The target was 2-oxo-4-hydroxy-4-carboxy-5-ureidoimidazoline decarboxylase from Lentibacillus.

Target sequence: MIALSPKLQDLNKLDKNDFVKETGFVFEDSPWIAEIAWSSRPFSSITELHQTMVNIVEGADRNKKLALVRAHPDLAAKVNMTPESVKEQSEAGLDQLSPQERQEFLAFNQAYTHKFEFPFIVAVKENTKDDIKTAMRERIANDRETELKTALQEIYKIARYRLEAISI

Starting minibinder, 77 residues: MKLTDEEIHELRKRFFDIFFEVQDAVGELEEKIEEFGEEHGLEELAEEIAAAIFDGYIDEFNALYDRLEELIEEINQ

Structure prediction before any mutation:
Amino acid sequence: MIALSPKLQDLNKLDKNDFVKETGFVFEDSPWIAEIAWSSRPFSSITELHQTMVNIVEGADRNKKLALVRAHPDLAAKVNMTPESVKEQSEAGLDQLSPQERQEFLAFNQAYTHKFEFPFIVAVKENTKDDIKTAMRERIANDRETELKTALQEIYKIARYRLEAISI
Amino acid sequence: MKLTDEEIHELRKRFFDIFFEVQDAVGELEEKIEEFGEEHGLEELAEEIAAAIFDGYIDEFNALYDRLEELIEEINQ
Repeated sequence: MIALSPKLQDLNKLDKNDFVKETGFVFEDSPWIAEIAWSSRPFSSITELHQTMVNIVEGADRNKKLALVRAHPDLAAKVNMTPESVKEQSEAGLDQLSPQERQEFLAFNQAYTHKFEFPFIVAVKENTKDDIKTAMRERIANDRETELKTALQEIYKIARYRLEAISI
Repeated sequence: MKLTDEEIHELRKRFFDIFFEVQDAVGELEEKIEEFGEEHGLEELAEEIAAAIFDGYIDEFNALYDRLEELIEEINQ
């Protein structure tokens, strides 16, 4: 049996409000996920906490899923990003795009958002700029329901990385 | 004859392949226009040329995408 990290032991002891303050940020502007997840404490691992949160989103109605994906910033946005989003995009090199690369991402964001009415979401930590461009070209052809599911899967990856960062 | 889901996906993919080819070409032309301005001391004119050519093309492609979806729906009625 693997011993619980000190951070996870602390999270398991928090009341709802403090739990949401510590973990709610892992999903953009969606504290309701952490609010519901609190009831499933104690968590035996970060993996279990993450899966609980994923199951909560998967069980939510379509409007809550859309609100979640719409709360995320566009790739290479210069404004309205959380510190976590800024750090993640900087580690992927998205803060050091040439002017032409930046215009390419902005143009794509306009076309993608026109079609899907939510921003393009990719977990940049796993991807190079070329990986991201390949994903853009493949995903924009998806139907709307397939793309919503794909965007949510990317959000779940982002949330996992953010939860792991807390437990360090 | 109605289009299948797979045929619609392929049609959308081919439409966006054109969009990405245009985007790549725009990037190459912007580089050439910038080099022209730098080599000849005409940077302001180069910026004017780029703006005249490249502003708004995304709006046109978005309108054409909407037209594609209208045509798909007409075929499948």

Every structure and outcome here reflects a computed picture of the interface rather than an experimental measurement.

The first mutant carried the binder swaps F16I and Y57L, and ranked far lower than the starting design. F16, on the binder's first helix, had rested against target K115 and I140, while Y57, on the second, had only grazed target A107. The mutant could not be placed reliably on the target. Losing the ring at 16 seemed the likelier cause, though neither swap was tested alone.

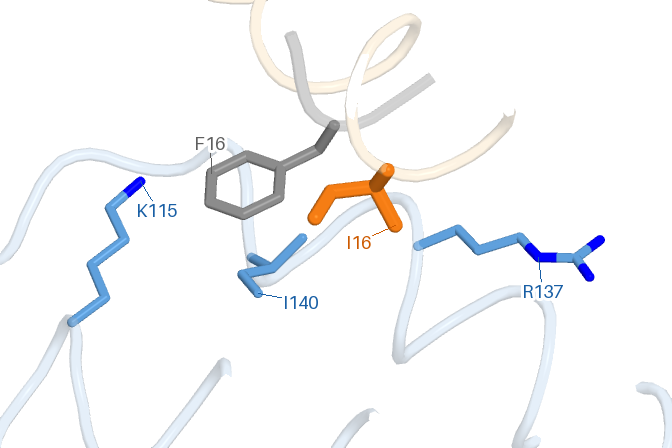
Binder F16I beside target K115, R137 and I140, with the old side chain in gray, the new one in orange and target residues in blue. Dashes in these pictures mark polar contacts in a single prediction; the description keeps to bonds found in a majority of the models.

F16V with E31T gave a large predicted loss. Both swaps shortened a contacting side chain on the first helix, where binder E31 had lain against target Q100, and no dependable binding mode emerged. Valine and threonine branch near the backbone and suit helices poorly, which may have added to the cost.

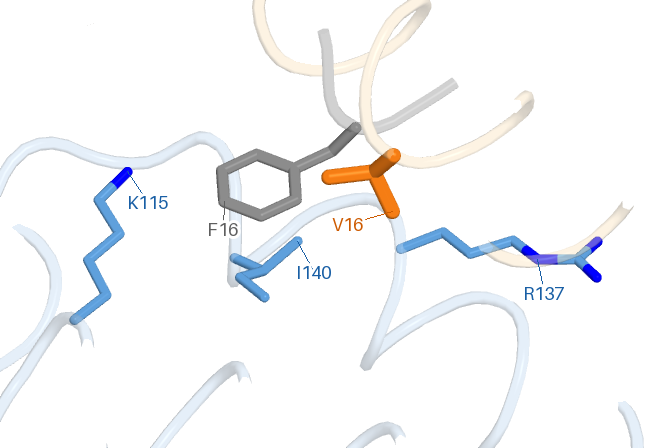
Binder F16V near target K115, R137 and I140.

At the same positions, F16N with E31A was predicted to be deleterious. Binder N16 still met target I140 but no longer K115, and binder A31 hardly reached target Q100. Reduced packing plausibly accounted for the loss, but the contacts did not explain why it was milder than with the previous pair.

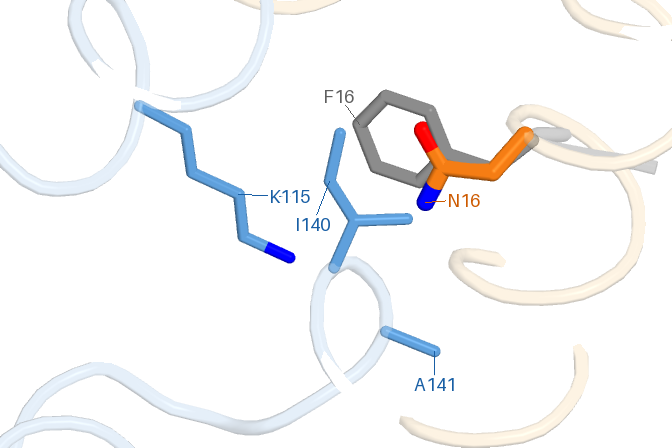
Binder F16N with target K115, I140 and A141.

The mutant combining R12M and F16M was expected to be a much weaker binder. It removed the positive charge that binder R12 had held near target K115, yet its placement became uncertain. Any relief of repulsion was apparently outweighed, perhaps because flexible methionine could not reproduce the flat face of binder F16.

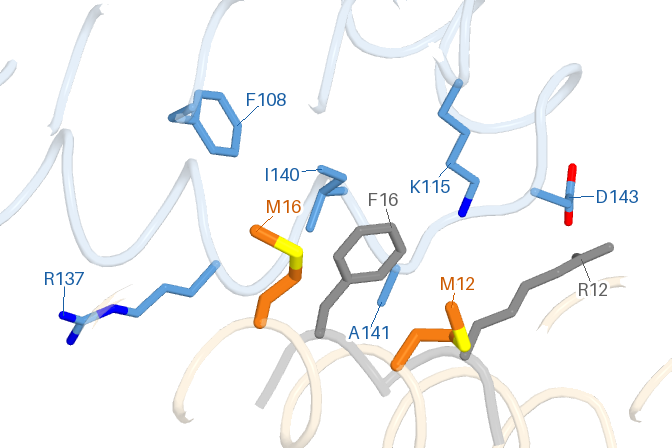
Binder F16M and R12M among target F108, K115, R137, I140, A141 and D143.

Pairing K13L with F16D ranked far lower than the starting design. Binder K13 had only brushed target A141, whereas the swap at 16 put a charge where a ring had met target I140. With no trustworthy complex to inspect, the cost of stripping water from aspartate remained only a plausible explanation.

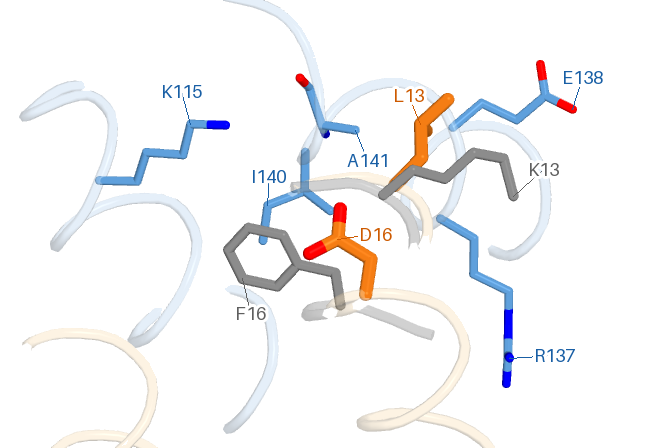
Binder F16D and K13L, overlaid on the earlier pose, with target K115, R137, E138, I140 and A141.

F16L and Q23D together were predicted to be strongly deleterious. Binder Q23 had leaned on target E104 and hydrogen-bonded to its backbone, and the mutant had no well-defined position. Aspartate's side chain could not donate that bond and might repel the glutamate, while leucine kept hydrophobicity at 16 but gave up the ring.

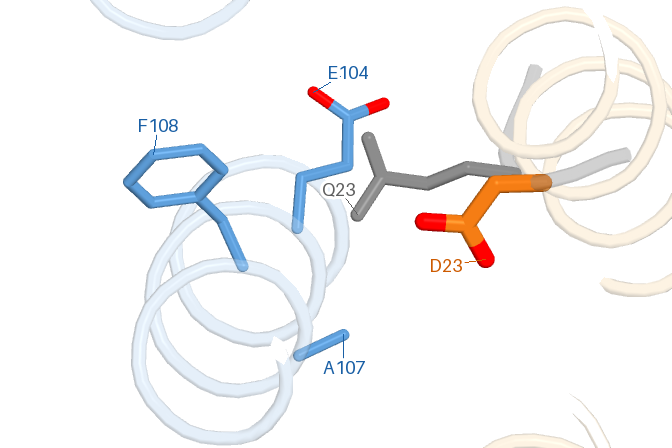
Binder Q23D, overlaid on the earlier pose, near target E104, A107 and F108.

E30Q with N62P produced a predicted loss. Binder Q30 formed a hydrogen bond to target Q103, which E30 had only skimmed. On the second helix, P62 stayed against target H114 but lacked the backbone hydrogen bond that N62 had made to it. Binder F61 gained contact with target A111, but three binder-to-target links disappeared: F20 with I140, Q23 with the E104 backbone, and the salt bridge from D24 to R137. Proline may have distorted the helix and shifted the interface.

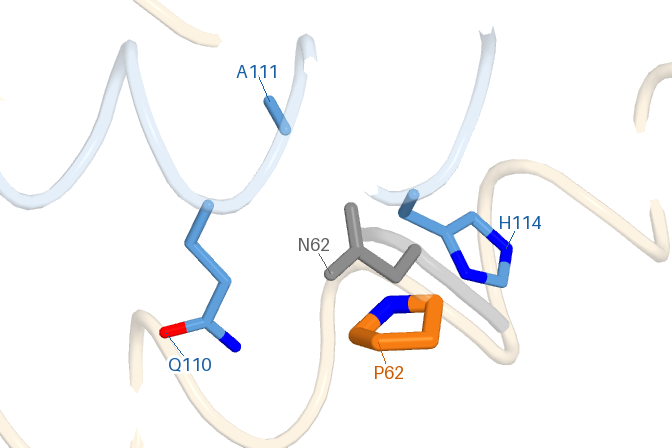
Binder N62P beside target Q110, A111 and H114.

The E31D and D66G mutant ranked much lower. Binder D66 had both touched and hydrogen-bonded to target H114, and binder E31 had reached target Q100. No reliable arrangement was found after the swaps. Glycine removed the bonding side chain and may have loosened the second helix, though the shorter acid at 31 could also have contributed.

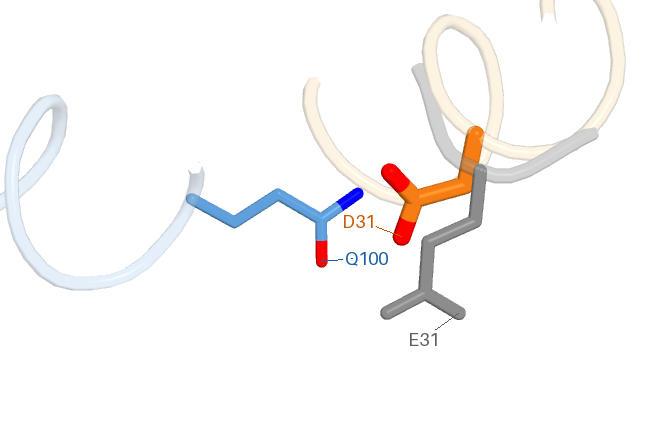
Binder E31D, overlaid on the earlier pose, with target Q100.

A large predicted loss followed Q23Y with N62T. Both original binder residues had taken part in hydrogen bonds, Q23 with target E104 and N62 with target H114. The new complex was too uncertain to read, but tyrosine might have crowded its site, and branched threonine might have strained the second helix.

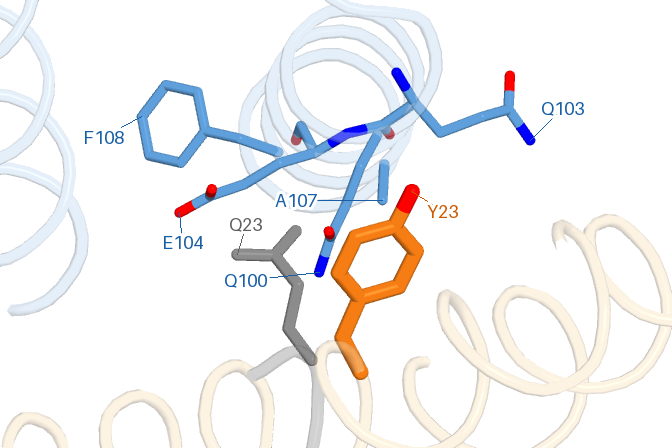
Binder Q23Y among target Q100, Q103, E104, A107 and F108.

K13H with Y65H was predicted to be neutral, so the starting design remained the current lead. Binder H13 gained a hydrogen bond to target E138, and binder H65 lay against target K115 as tyrosine had. The hydrogen bonds from binder Q23 and N62 were lost, as was the salt bridge from binder D24 to target R137. These changes may have cancelled, or those polar links may have counted for little.

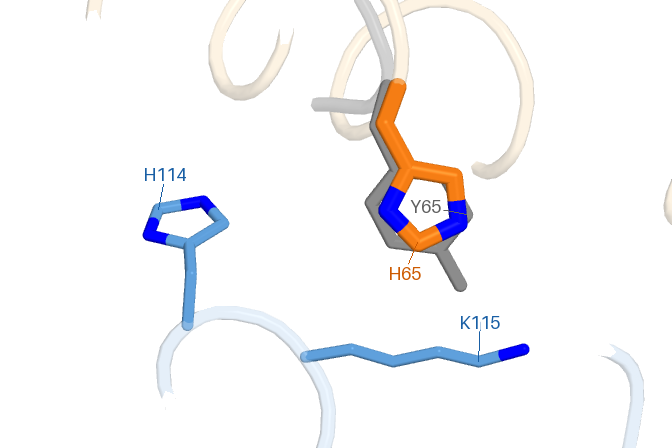
Binder Y65H beside target H114 and K115.

F16Y with E38K ranked higher and became the current lead. Binder Y16 kept the contacts with target K115 and I140, while binder position 38 had no persistent partner before or after. A ring with a polar tip could suit a site shared by lysine and isoleucine, or the charge reversal could have helped indirectly. The contacts did not explain the gain.

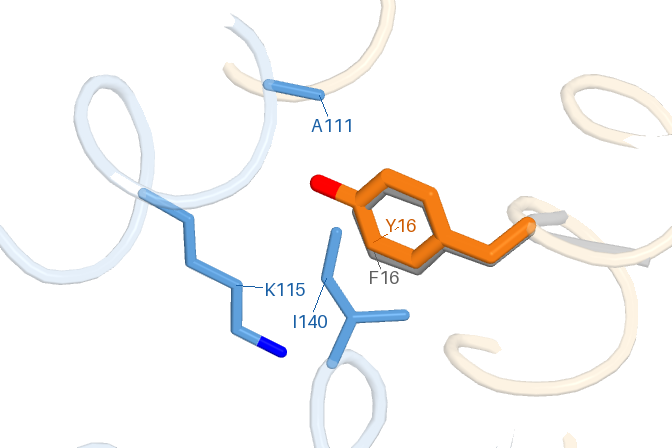
Binder F16Y with target A111, K115 and I140.

The reversal Y16F, combined with F54H, ranked about level with the current lead and was not kept. Either ring at binder 16 met the same partners. On the second helix, F54 had covered target Q103, L106 and A107; histidine retained the latter two contacts and hydrogen-bonded to target Q103 and Q110. Either both swaps mattered little, or one offset the other.

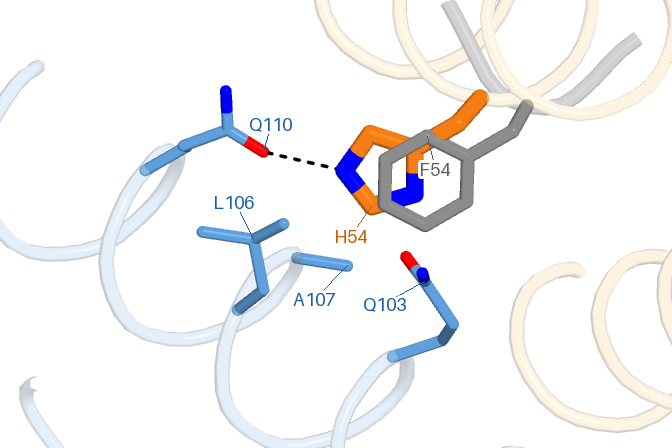
Binder F54H among target Q103, L106, A107 and Q110.

R12H with G27I brought a predicted gain, and both swaps were carried forward. Binder H12 stayed against target A141 and replaced arginine's like-charge encounter with target K115 with a hydrogen bond. Binder I27 reached target Q100, Q103 and E104, where glycine had offered almost nothing, and binder E30 gained a hydrogen bond to target Q103. Less repulsion, fuller packing and a steadier first helix were all plausible contributors, but their shares could not be separated.

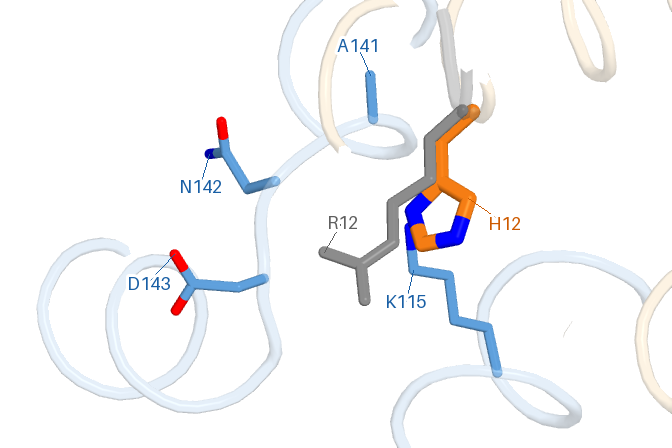
Binder R12H near target K115, A141, N142 and D143.

With Y65I and D66E, the design was expected to be a far weaker binder than the current lead. Binder Y65 had rested on target K115 and binder D66 had bonded to target H114; the mutant could not be positioned with confidence. Since histidine had been tolerated at 65, a flat ring may have mattered there, and the longer acid at 66 may have misaligned the hydrogen bond.

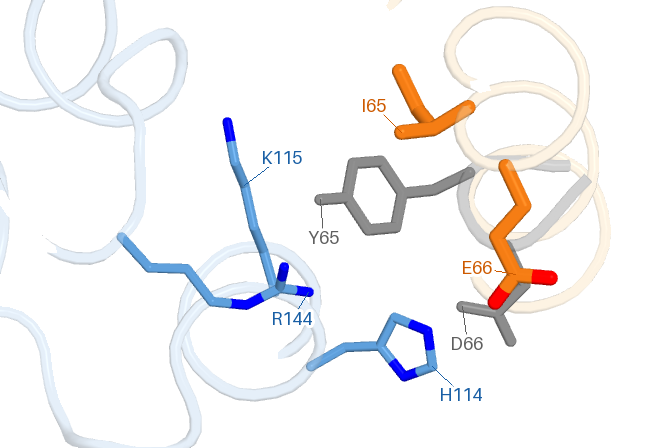
Binder Y65I and D66E with target H114, K115 and R144.

Y16M with F20L was predicted to be highly deleterious. These swaps removed rings on neighbouring turns of the first helix, Y16 against target K115 and I140, and F20 against target F108 and R137. No convincing binding mode remained. Both replacements were hydrophobic, suggesting that this patch also depended on size and shape.

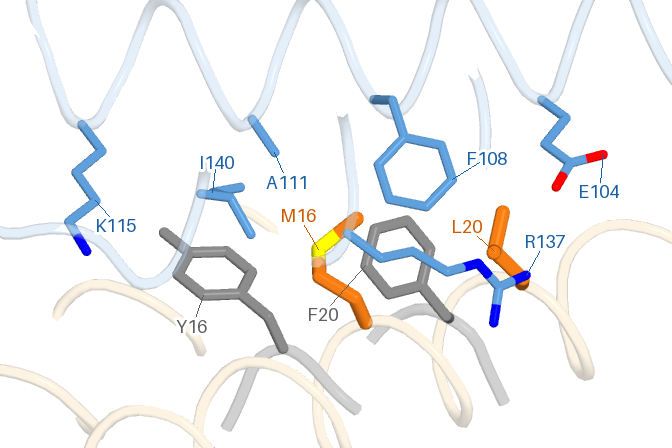
Binder Y16M and F20L among target E104, F108, A111, K115, R137 and I140.

Y16Q with F20D ranked far below the current lead. The binder adopted a different pose, in which its Q16 touched target K115 and hydrogen-bonded to target E117, R144 and the H114 backbone. Binder D20 formed salt bridges with target K115 and R144. These polar links apparently could not make up for the lost aromatic packing.

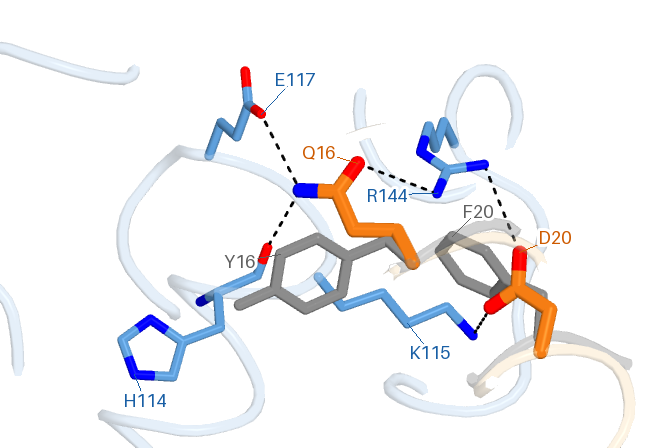
Binder Y16Q and F20D, with the old binder overlaid on the new pose, near target H114, K115, E117 and R144.

The D5K and E30Q mutant was expected to be a stronger binder and became the current lead. Binder position 5 made no lasting target contact in either form, and Q30 only grazed target Q103, to which E30 had hydrogen-bonded. Target E104 also lost its backbone bond to binder Q23 and its contact with binder I27. The contacts therefore did not explain the gain. Both swaps made the binder less negative, which may have helped, although E30Q had earlier accompanied N62P in a predicted loss.

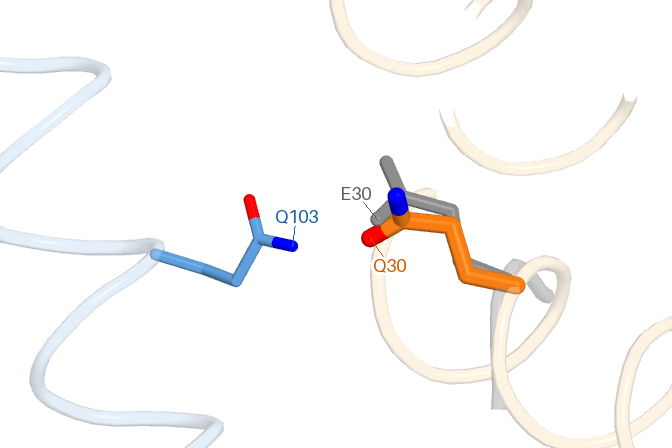
Binder E30Q beside target Q103.

That mutant was the best design overall. It carried D5K, R12H, F16Y, G27I, E30Q and E38K, ranked far higher than the start, and had a confidently predicted interface.

Final sequence: MKLTKEEIHELHKRFYDIFFEVQDAVIELQEKIEEFGKEHGLEELAEEIAAAIFDGYIDEFNALYDRLEELIEEINQ

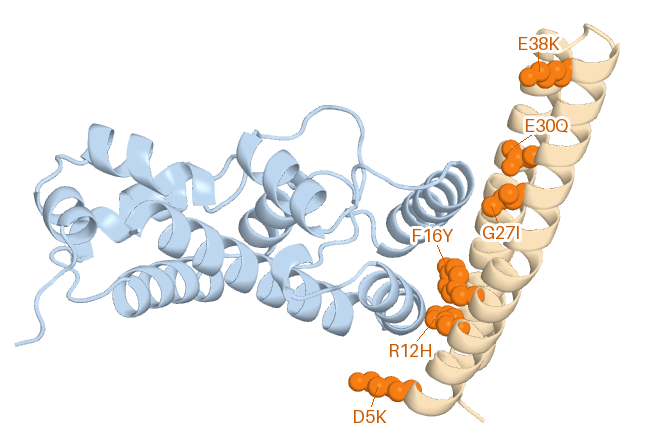
The final complex, with the target in pale blue, the binder in pale orange and side chains that differ from the start as orange spheres.

The predictions favored an aromatic face on the binder's first helix: tyrosine or phenylalanine at 16 against target K115 and I140, with binder F20 against target F108, R137 and I140. Binder F19, never varied, extended that face over target A107 and A111. On either side, they favored the combination of a hydrogen-bonding histidine at binder 12, facing target K115, and a hydrophobic isoleucine at binder 27, facing target Q100 and Q103. Binder Q23 was best left beside target E104. On the second helix, the preferred design kept F54 and I58 over target A107, N62 and D66 at target H114, and a ring at 65 against target K115. A less negative binder was a more tentative preference.

Because all swaps came in pairs, the firmest warning was the most repeated one: every mutant without an aromatic ring at binder 16 ranked lower. The predictions also argued against removing the ring at binder 20, placing proline, glycine or beta-branched residues at the second-helix contacts with target H114 and K115, and trading aromatic packing for extra hydrogen bonds or salt bridges.